Minibinder design against a hemerythrin domain-containing protein

The target is a hemerythrin domain-containing protein from Gammaproteobacteria.

Target sequence: MTTIAELHRRRRDIVETASVIDNLLTPEQLSVNAIAKVTHILLCDLCEMVTEHLAGEHKDLYPSLLTHEESSVNNMAWGLINNDKLLKPEFSQYKRKWLKDCEFQFTDAFIEDTRGVLKSLKQRMDLEKTTVIPKLEKAEIFATA

Starting binder sequence: MKKRRRFRRLMKELKYEMKEALKELSSNRDSKDTKEDFFKLLYDFAQEFRSSGGSKSSDDIIRDIREFIRLFFKFLQ

In silico complex, binder last:
Amino acid sequence: MTTIAELHRRRRDIVETASVIDNLLTPEQLSVNAIAKVTHILLCDLCEMVTEHLAGEHKDLYPSLLTHEESSVNNMAWGLINNDKLLKPEFSQYKRKWLKDCEFQFTDAFIEDTRGVLKSLKQRMDLEKTTVIPKLEKAEIFATA
Amino acid sequence: MKKRRRFRRLMKELKYEMKEALKELSSNRDSKDTKEDFFKLLYDFAQEFRSSGGSKSSDDIIRDIREFIRLFFKFLQ
């Protein structure tokens, strides 16, 4: 069951994980095998967290938004759905390209691709923080827990 | 309930041990071997607890990993 508090928690966990990864994402640090291995764990976990978060929104949030009386709430839902159509394939392609093997080597291409997916993710999480969650609170769609 | 309470206690004890290790590392900063050993321990910790716990247990472990890494950077610059 999704609540506004649960949405905040999932969003914060995703943002915090992304931030830690950003701190590790340098050629100097990734050249240390143990740091690269921890970064890999965090990236795999981040991708799982994003997948579960978006699936949870699709299951628990979008039906309520799409059937809401206010057109602004309906429009917000369609904005999120359209963003999912871009974000989900981007993360899926990223996982296939970089996270299939347990032993990967950092490259400039890896770092650039990772920064790209983190940027897309941060933009979505910021949209949720600044627009989606406040509108849910104003419309009293979910109870805060 | 006994397993969940014991697990939380072990996690709190590990946090304390990691913080003490970080204080020792800050005294010997710039040691590549010491930094690598810290992340080896962190990786082994993550692997061990991920294999023994469920998804909720995994979330707690990843949160602790994030915190230890943040403290690591705070102590080393």
């Amino acid at each position: 069951m999704t609540t506004i508090a649960e949405l905040h928690r999932r969003r914060r966990d995703i943002v915090e994980t992304a931030s830690v990864i950003d701190n590790l994402l340098t050629p100097e640090q990734l050249s240390v095998n143990a740091i690269a291995k921890v970064t890999h764990i965090l990236l795999c976990d981040l991708c799982e967290m994003v997948t579960e978060h978006l699936a949870g929104e699709h299951k628990d949030l979008y039906p309520s938004l799409l059937t809401h009386e206010e057109s602004s709430v309906n429009n917000m839902a369609w904005g999120l759905i359209n963003n999912d159509k871009l974000l989900k394939p981007e993360f899926s392609q990223y996982k296939r390209k970089w996270l299939k093997d347990c032993e990967f080597q950092f490259t400039d291409a890896f770092i650039e691709d990772t920064r790209g997916v983190l940027k897309s993710l941060k933009q979505r999480m910021d949209l949720e923080k600044t627009t989606v969650i406040p509108k849910l609170e104003k419309a009293e769609i979910f109870a805060t827990a | 309930m006994k397993k969940r309470r014991r697990f939380r206690r072990l996690m709190k004890e590990l946090k304390y041990e990691m913080k003490e290790a970080l204080k020792e590392l800050s005294s010997n900063r710039d040691s590549k071997d010491t930094k690598e050993d810290f992340f080896k321990l962190l990786y082994d910790f993550a692997q061990e607890f991920r294999s023994s716990g469920g998804s909720k247990s995994s979330d707690d472990i990843i949160r602790d990993i994030r915190e230890f890494i943040r403290l690591f950077f705070k102590f080393l610059q």

All structures and binding outcomes described here come from computation, and none has been measured experimentally.

Step 1. Changing binder tyrosine 43 to phenylalanine and phenylalanine 73 to threonine is predicted to be deleterious, and the starting sequence remains the working design. Originally, Tyr43 in helix 2 rests against target Lys37 and Ile41, while Phe73 in helix 3 covers target Asn23, Leu24 and Gln29. The variant cannot be placed reliably on the target, so its contacts are unknown. The lost hydroxyl, the lost ring or both could be responsible.

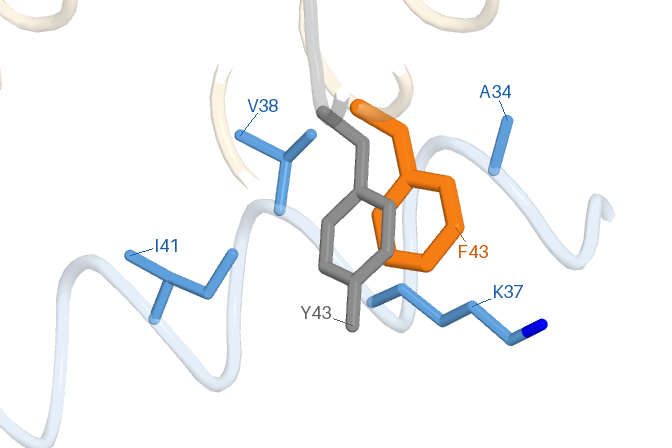
Binder tyrosine 43 to phenylalanine, with the old side chain in gray, the new one in orange, and target Ala34, Lys37, Val38 and Ile41 in blue. Here and below, any dashes link polar atoms that lie close in one sampled model; the text counts only contacts that most of the models share.

Step 2. The substitution of binder phenylalanine 73 to leucine is predicted to be neutral and is not adopted. Leucine still meets target Asn23 but no longer reaches Leu24 or Gln29. A smaller hydrophobic side chain apparently suffices here.

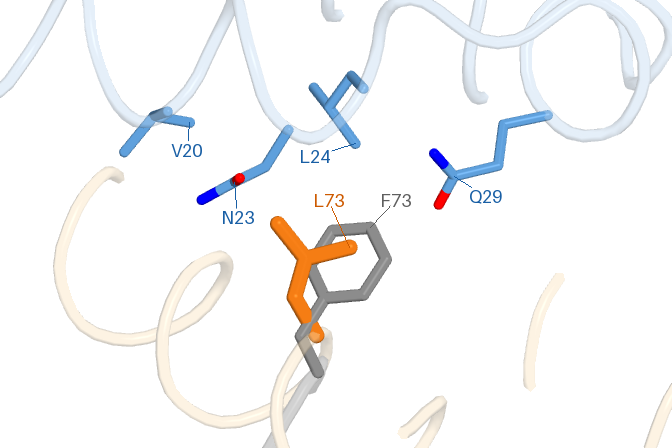
Binder phenylalanine 73 to leucine, beside target Val20, Asn23, Leu24 and Gln29.

Step 3. Changing lysine 32 to glutamate in binder helix 2 leaves the score about level, and Lys32 stays. Neither side chain has a persistent contact with the target, which probably explains why reversing the charge matters so little.

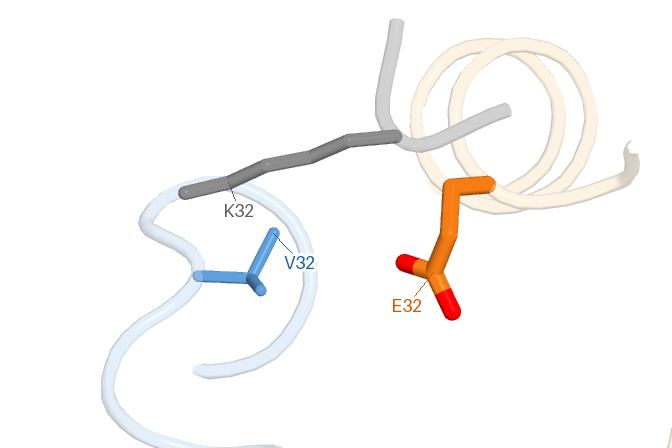
Binder lysine 32 to glutamate, shown with target Val32.

Step 4. The binder substitutions are glutamate 36 to isoleucine, tyrosine 43 to isoleucine, arginine 63 to tyrosine and arginine 66 to tyrosine. Together they are predicted to destabilize the complex and are discarded. In the working design, Glu36 touches target Val32, and Arg63 in helix 3 lies near the similarly charged target Arg9. Binder Arg66 forms salt bridges with target Asp13 and Glu16, hydrogen bonds to Thr17 and leans on Val20. Tyrosine cannot form those salt bridges, but with Tyr43 also replaced and no dependable model of the complex, the cause is unresolved.

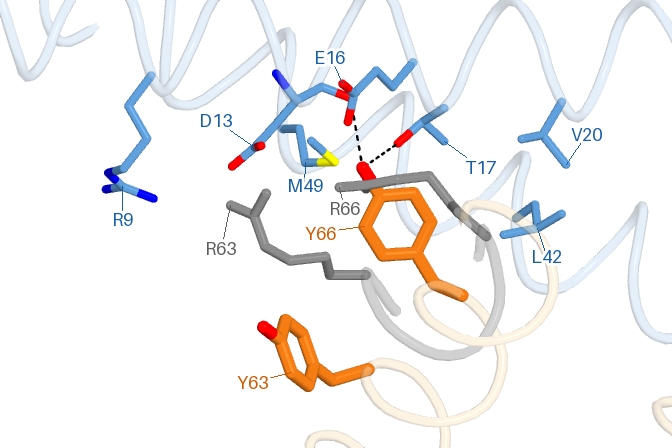
Binder arginines 63 and 66 to tyrosine, with target residues including Arg9, Asp13, Glu16, Thr17 and Val20.

Step 5. A binder carrying isoleucine 69 to alanine and arginine 70 to histidine, both in helix 3, is inferior by the score and is set aside. Ile69 sits against target Val20 and Leu24, whereas Arg70 only grazes target Glu16 and Val20. The variant's position on the target is uncertain. Alanine would plausibly leave the hydrophobic patch poorly covered, although this step does not separate the two substitutions.

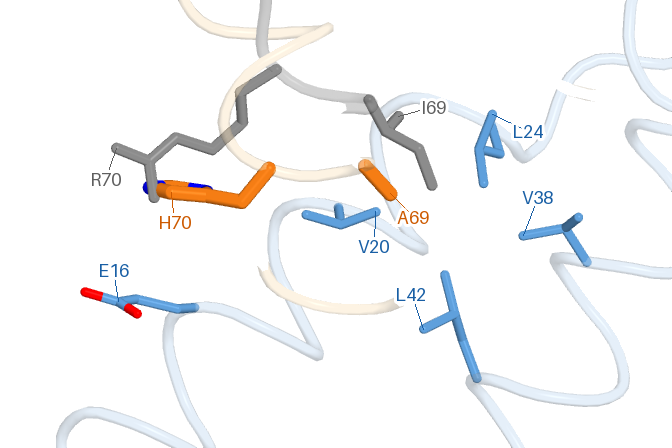
Binder isoleucine 69 to alanine and arginine 70 to histidine, with target Glu16, Val20, Leu24, Val38 and Leu42.

Step 6. The binder receives phenylalanine 39 to tyrosine, tyrosine 43 to glutamate, isoleucine 62 to methionine and arginine 63 to glutamate. The modelled interface deteriorates, and none is kept. Phe39 in helix 2 ordinarily nestles among target Leu24, Ala34, Ile35 and Val38, and Ile62 in helix 3 touches target Asp45. No trustworthy arrangement emerges for the variant. Adding polar groups at binder positions 39 and 43, which face largely nonpolar surface, is one possible cost.

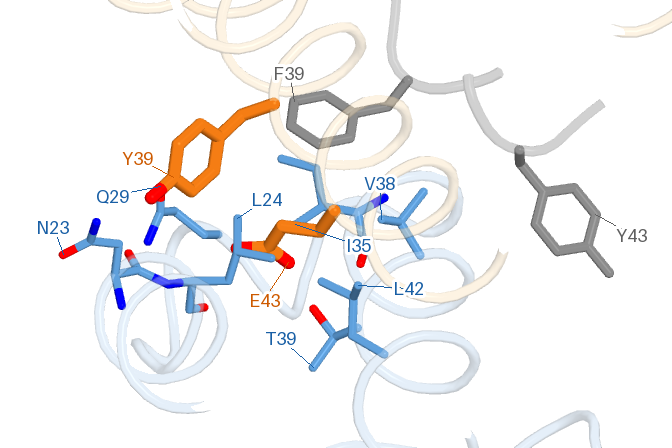
Binder phenylalanine 39 to tyrosine and tyrosine 43 to glutamate, overlaid on the earlier design's pose, with target residues including Leu24, Ile35 and Val38.

Step 7. On its own, binder arginine 70 to histidine is predicted to be neutral, and the working design is unchanged. Histidine gives up the marginal contacts with target Glu16 and Val20 at no evident cost. This points to the shortening of binder Ile69 as the likelier problem in step 5.

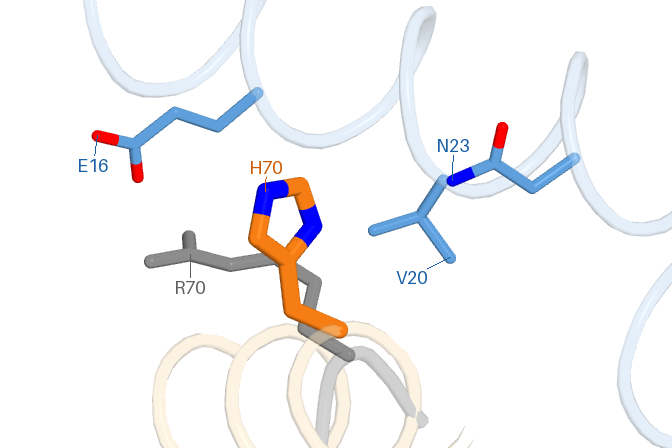
Binder arginine 70 to histidine, near target Glu16, Val20 and Asn23.

Step 8. Taken alone, binder phenylalanine 39 to tyrosine is predicted to be deleterious, so Phe39 is retained. A single added hydroxyl leaves the binder without a well-defined placement. The side chains of target Leu24, Ala34, Ile35 and Val38 offer no hydrogen-bond partner, so the hydroxyl may be buried unsatisfied or may simply not fit. This substitution could be enough to explain step 6, though the others made there may also contribute.

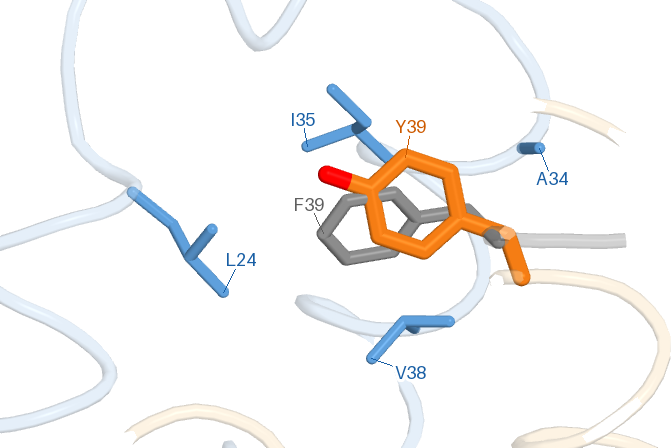
Binder phenylalanine 39 to tyrosine, overlaid on the earlier design's pose, among target Leu24, Ala34, Ile35 and Val38.

Step 9. Binder tyrosine 43 to glycine, glutamine 47 to valine, arginine 50 to tryptophan and isoleucine 65 to glutamate are jointly predicted to destabilize the complex and are dropped. Beforehand, Gln47 and Arg50 in helix 2 just brush target Ile41, and Ile65 in helix 3 lightly touches target Val38 and Leu42. The new contacts cannot be assigned with confidence. Glycine removes the ring that covers target Lys37 and Ile41 and tends to weaken helices, while Glu65 would bring a charge near hydrophobic residues. Either effect could matter.

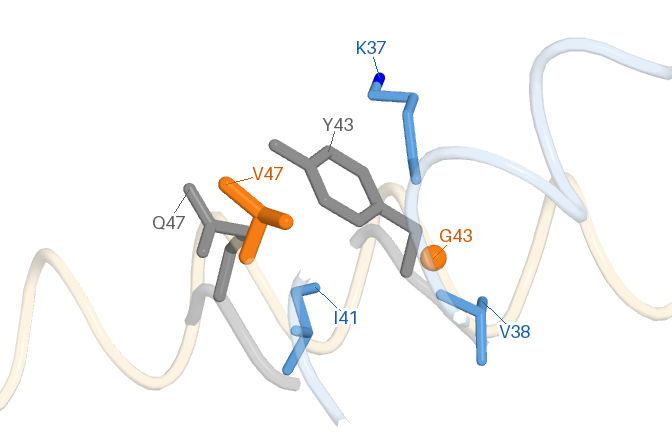
Binder tyrosine 43 to glycine and glutamine 47 to valine, opposite target Lys37, Val38 and Ile41.

Step 10. Changing binder lysine 40 to glutamine and isoleucine 62 to phenylalanine is predicted to be beneficial, and both enter the working design. Phe62 keeps the contact with target Asp45 and extends to Ile41. In helix 2, Lys40 only skims target Ala34, and Gln40 skims both Ala34 and Lys37. The larger ring probably buries more nonpolar surface, and glutamine removes a positive charge near target Lys37, but their contributions cannot be separated.

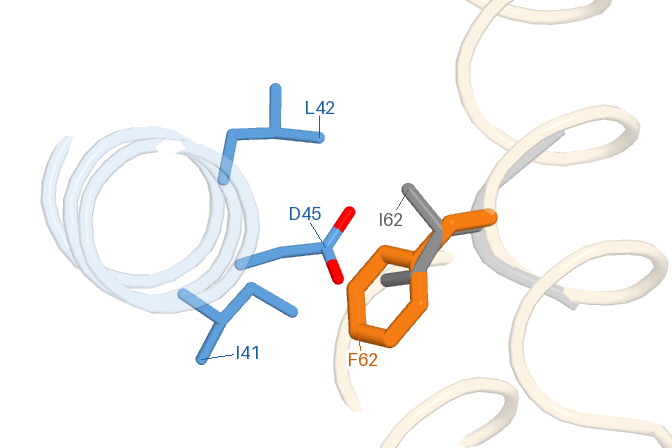
Binder isoleucine 62 to phenylalanine, beside target Ile41, Leu42 and Asp45.

Step 11. The substitution of binder glutamate 36 to asparagine, in helix 2, is predicted to stabilize the complex and is carried forward. Asn36 preserves the contact with target Val32 and adds a hydrogen bond to the backbone of target Ala34. Binder Lys32 also settles against target Val32. The shorter, neutral amide, which can both donate and accept hydrogen bonds, seems to suit the place where the target's loop joins a helix.

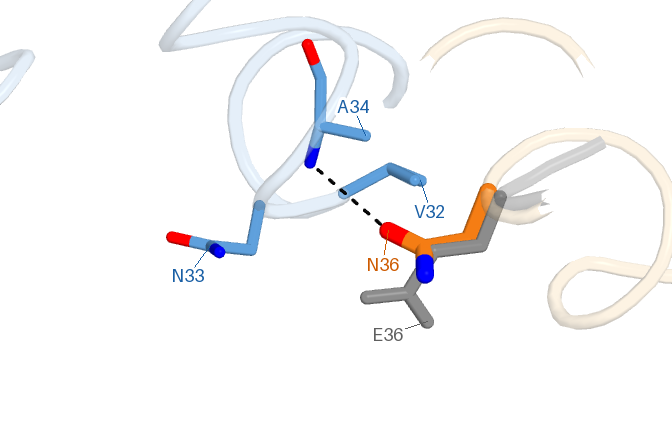
Binder glutamate 36 to asparagine, with target Val32, Asn33 and Ala34.

Step 12. With binder arginine 50 to methionine and phenylalanine 72 to tyrosine, the modelled interface improves, and both are kept. Met50 lies against target Ile41, which arginine scarcely reached. In helix 3, Tyr72 turns a glancing contact with target Gln29 into a hydrogen bond. Each new side chain matches its partner's chemistry, nonpolar in one case and polar in the other, so either may account for the gain.

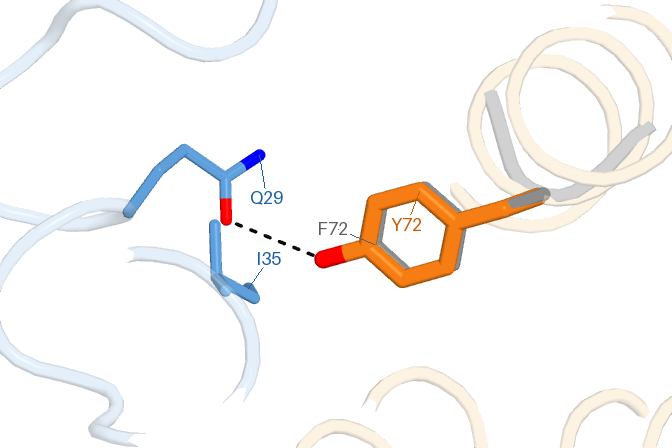
Binder phenylalanine 72 to tyrosine, near target Gln29 and Ile35.

Step 13. Binder phenylalanine 39 to leucine and leucine 42 to alanine, both in helix 2, are predicted to be strongly deleterious as a pair and are not retained. The variant has no reliable orientation on the target. Leucine may underfill the space that Phe39 occupies among target Leu24, Ala34, Ile35 and Val38. Binder Leu42 has only slight contact with target Val38, but shortening it could disturb the binder's own packing.

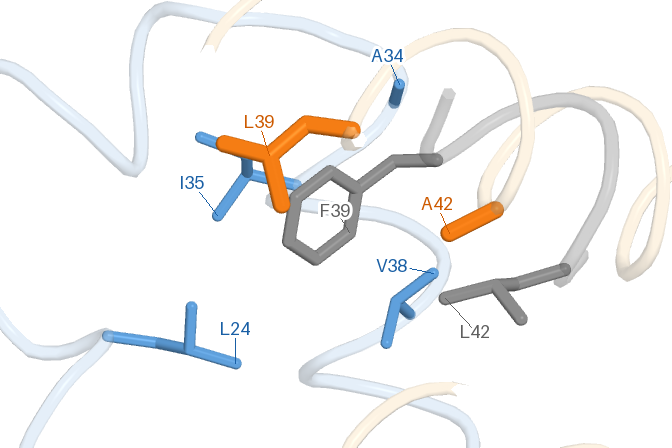
Binder phenylalanine 39 to leucine and leucine 42 to alanine, with target Leu24, Ala34, Ile35 and Val38.

Step 14. Changing binder phenylalanine 39 to glycine gives a variant that is far inferior by the score, and the working design stands. Gly39 loses target Leu24 and hardly reaches Ala34, Ile35 or Val38. Hydrogen bonds now present in the working design also vanish, from binder Lys32 to target Ser31 and from binder Gln40 to target Lys37. The ring appears to be an anchor that also positions its neighbours, although glycine's flexibility may add to the loss.

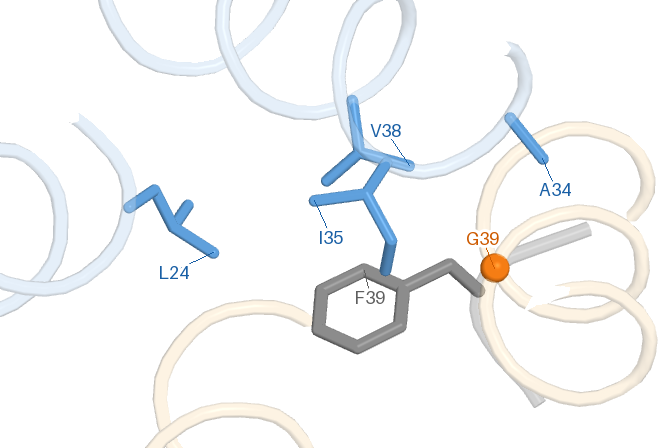
Binder phenylalanine 39 to glycine, facing target Leu24, Ala34, Ile35 and Val38.

Step 15. When binder phenylalanine 39 to leucine is combined with tyrosine 43 to leucine, the modelled interface deteriorates sharply, and both aromatic residues are retained. Their rings cover the target from Leu24 and Ile35 across to Lys37 and Ile41, whereas the variant finds no convincing placement. Hydrophobicity alone seems insufficient, with ring size or shape also mattering. Leu39 is shared with step 13, which makes it suspect without isolating it.

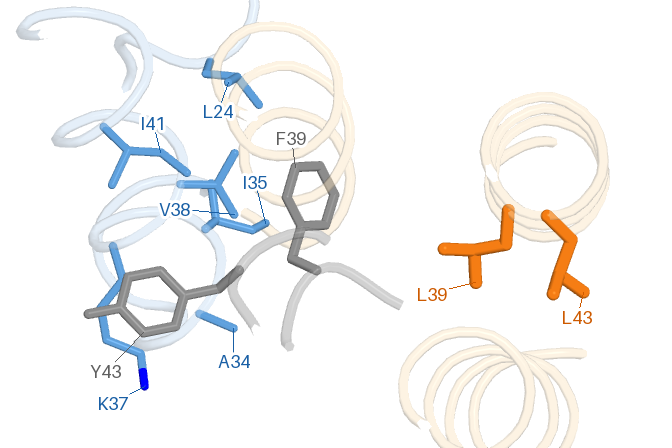
Binder phenylalanine 39 and tyrosine 43 to leucine, overlaid on the earlier design's pose, with target residues including Leu24, Lys37, Val38 and Ile41.

Step 16. The binder substitutions are phenylalanine 39 to isoleucine, glutamine 40 to histidine, arginine 63 to tyrosine and arginine 66 to proline. They are predicted to destabilize the complex severely and are discarded. In the working design, Gln40 hydrogen bonds to target Lys37, and both arginines form salt bridges with target Asp13. The variant, whose contacts cannot be modelled reliably, lacks those charges and the Phe39 ring. Proline may also distort helix 3, so no single cause can be assigned.

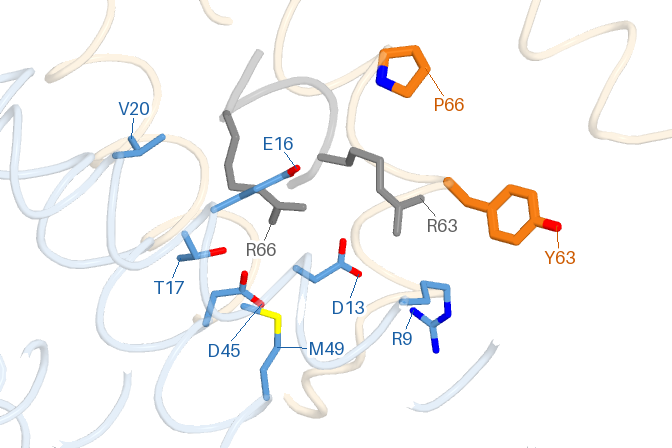
Binder arginine 66 to proline and arginine 63 to tyrosine, overlaid on the earlier design's pose, with target residues including Asp13, Glu16, Thr17 and Val20.

Step 17. The binder receives lysine 56 to aspartate, serine 58 to lysine, aspartate 59 to arginine and arginine 66 to isoleucine. The result is superior by the score and becomes the working design. Loop residue 56 gives up its salt bridge with target Asp45, but positions 58 and 59 in helix 3, which lacked steady contacts, now engage. Lys58 pairs with target Asp45 and Glu48, and Arg59 pairs with target Asp45 while resting on Met49.
Binder Ile66 forfeits arginine's salt bridge with target Asp13 and hydrogen bond to Thr17, yet still lies against Thr17 and Val20. Both it and binder Phe62 gain contact with target Leu42. Better charge matching and more continuous hydrophobic packing plausibly outweigh the losses, though no substitution is tested separately.

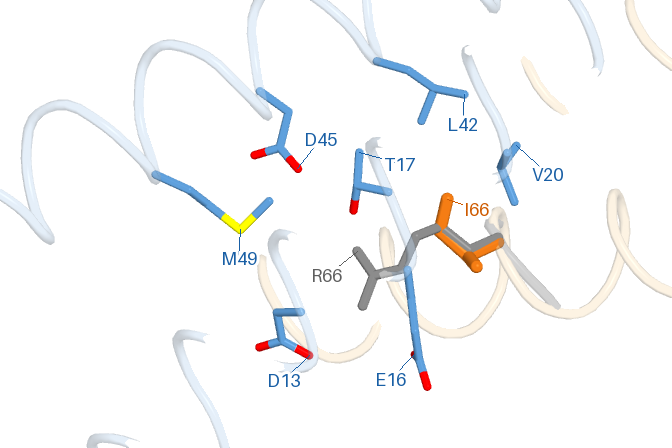
Binder arginine 66 to isoleucine, with target residues including Asp13, Thr17, Val20 and Leu42.

Step 18. Changing binder phenylalanine 73 to tryptophan is predicted to be deleterious, and Phe73 stays. Trp73 keeps target Asn23 and Leu24 and adds Val20, but contacts disappear elsewhere. Binder Ile69 leaves target Leu24, binder Lys32 loses its hydrogen bond to target Ser31, and binder Lys58 loses its salt bridge with target Asp45. Since leucine was tolerated in step 2, the likely difficulty is excess bulk that shifts the binder.

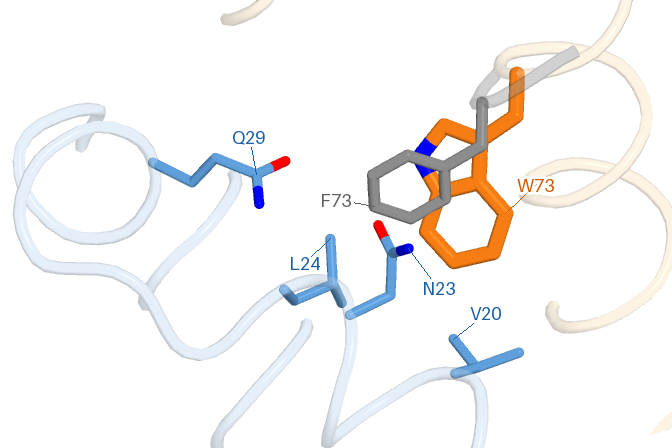
Binder phenylalanine 73 to tryptophan, beside target Val20, Asn23, Leu24 and Gln29.

The best design overall is that of step 17, which also carries the substitutions of steps 10, 11 and 12. It is far superior to the starting binder by the score, and its interface is predicted with confidence.

Final binder sequence: MKKRRRFRRLMKELKYEMKEALKELSSNRDSKDTKNDFFQLLYDFAQEFMSSGGSDSKRDIFRDIIEFIRLYFKFLQ

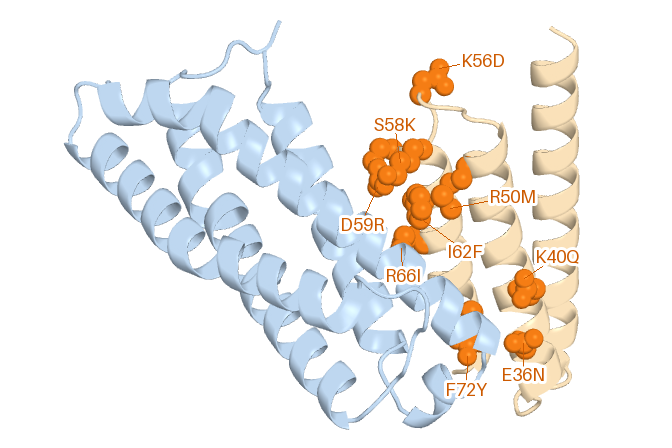
The whole final complex, with the target in pale blue, the binder in pale orange and side chains that differ from the start as orange spheres.

For this target, the predictions favor a hydrophobic centre bordered by matched polar groups. The clearest preference is for phenylalanine at binder position 39, against target Leu24, Ala34, Ile35 and Val38. Binder Tyr43 covers target Lys37 and Ile41, while binder Phe62, Ile66 and Ile69 span target Leu42, Val20 and Leu24, although these binder positions were changed only in combinations. Position 73 accepts phenylalanine or, in the starting background, leucine.

Around this centre, the predictions favor asparagine at binder position 36 for the backbone of target Ala34. With less certainty about individual contributions, they also favor binder Gln40 and Tyr72 as hydrogen-bond partners for target Lys37 and Gln29, and positive charges at binder positions 58 and 59 facing the acidic patch of target Asp45 and Glu48. The retained binder Lys32 and Arg63 engage target Ser31 and Asp13, respectively. The predictions argue against tyrosine or glycine at binder position 39 and tryptophan at 73 and, more tentatively, against aliphatic replacements at 39 and 43, alanine at 69, and proline or acidic side chains within the hydrophobic face.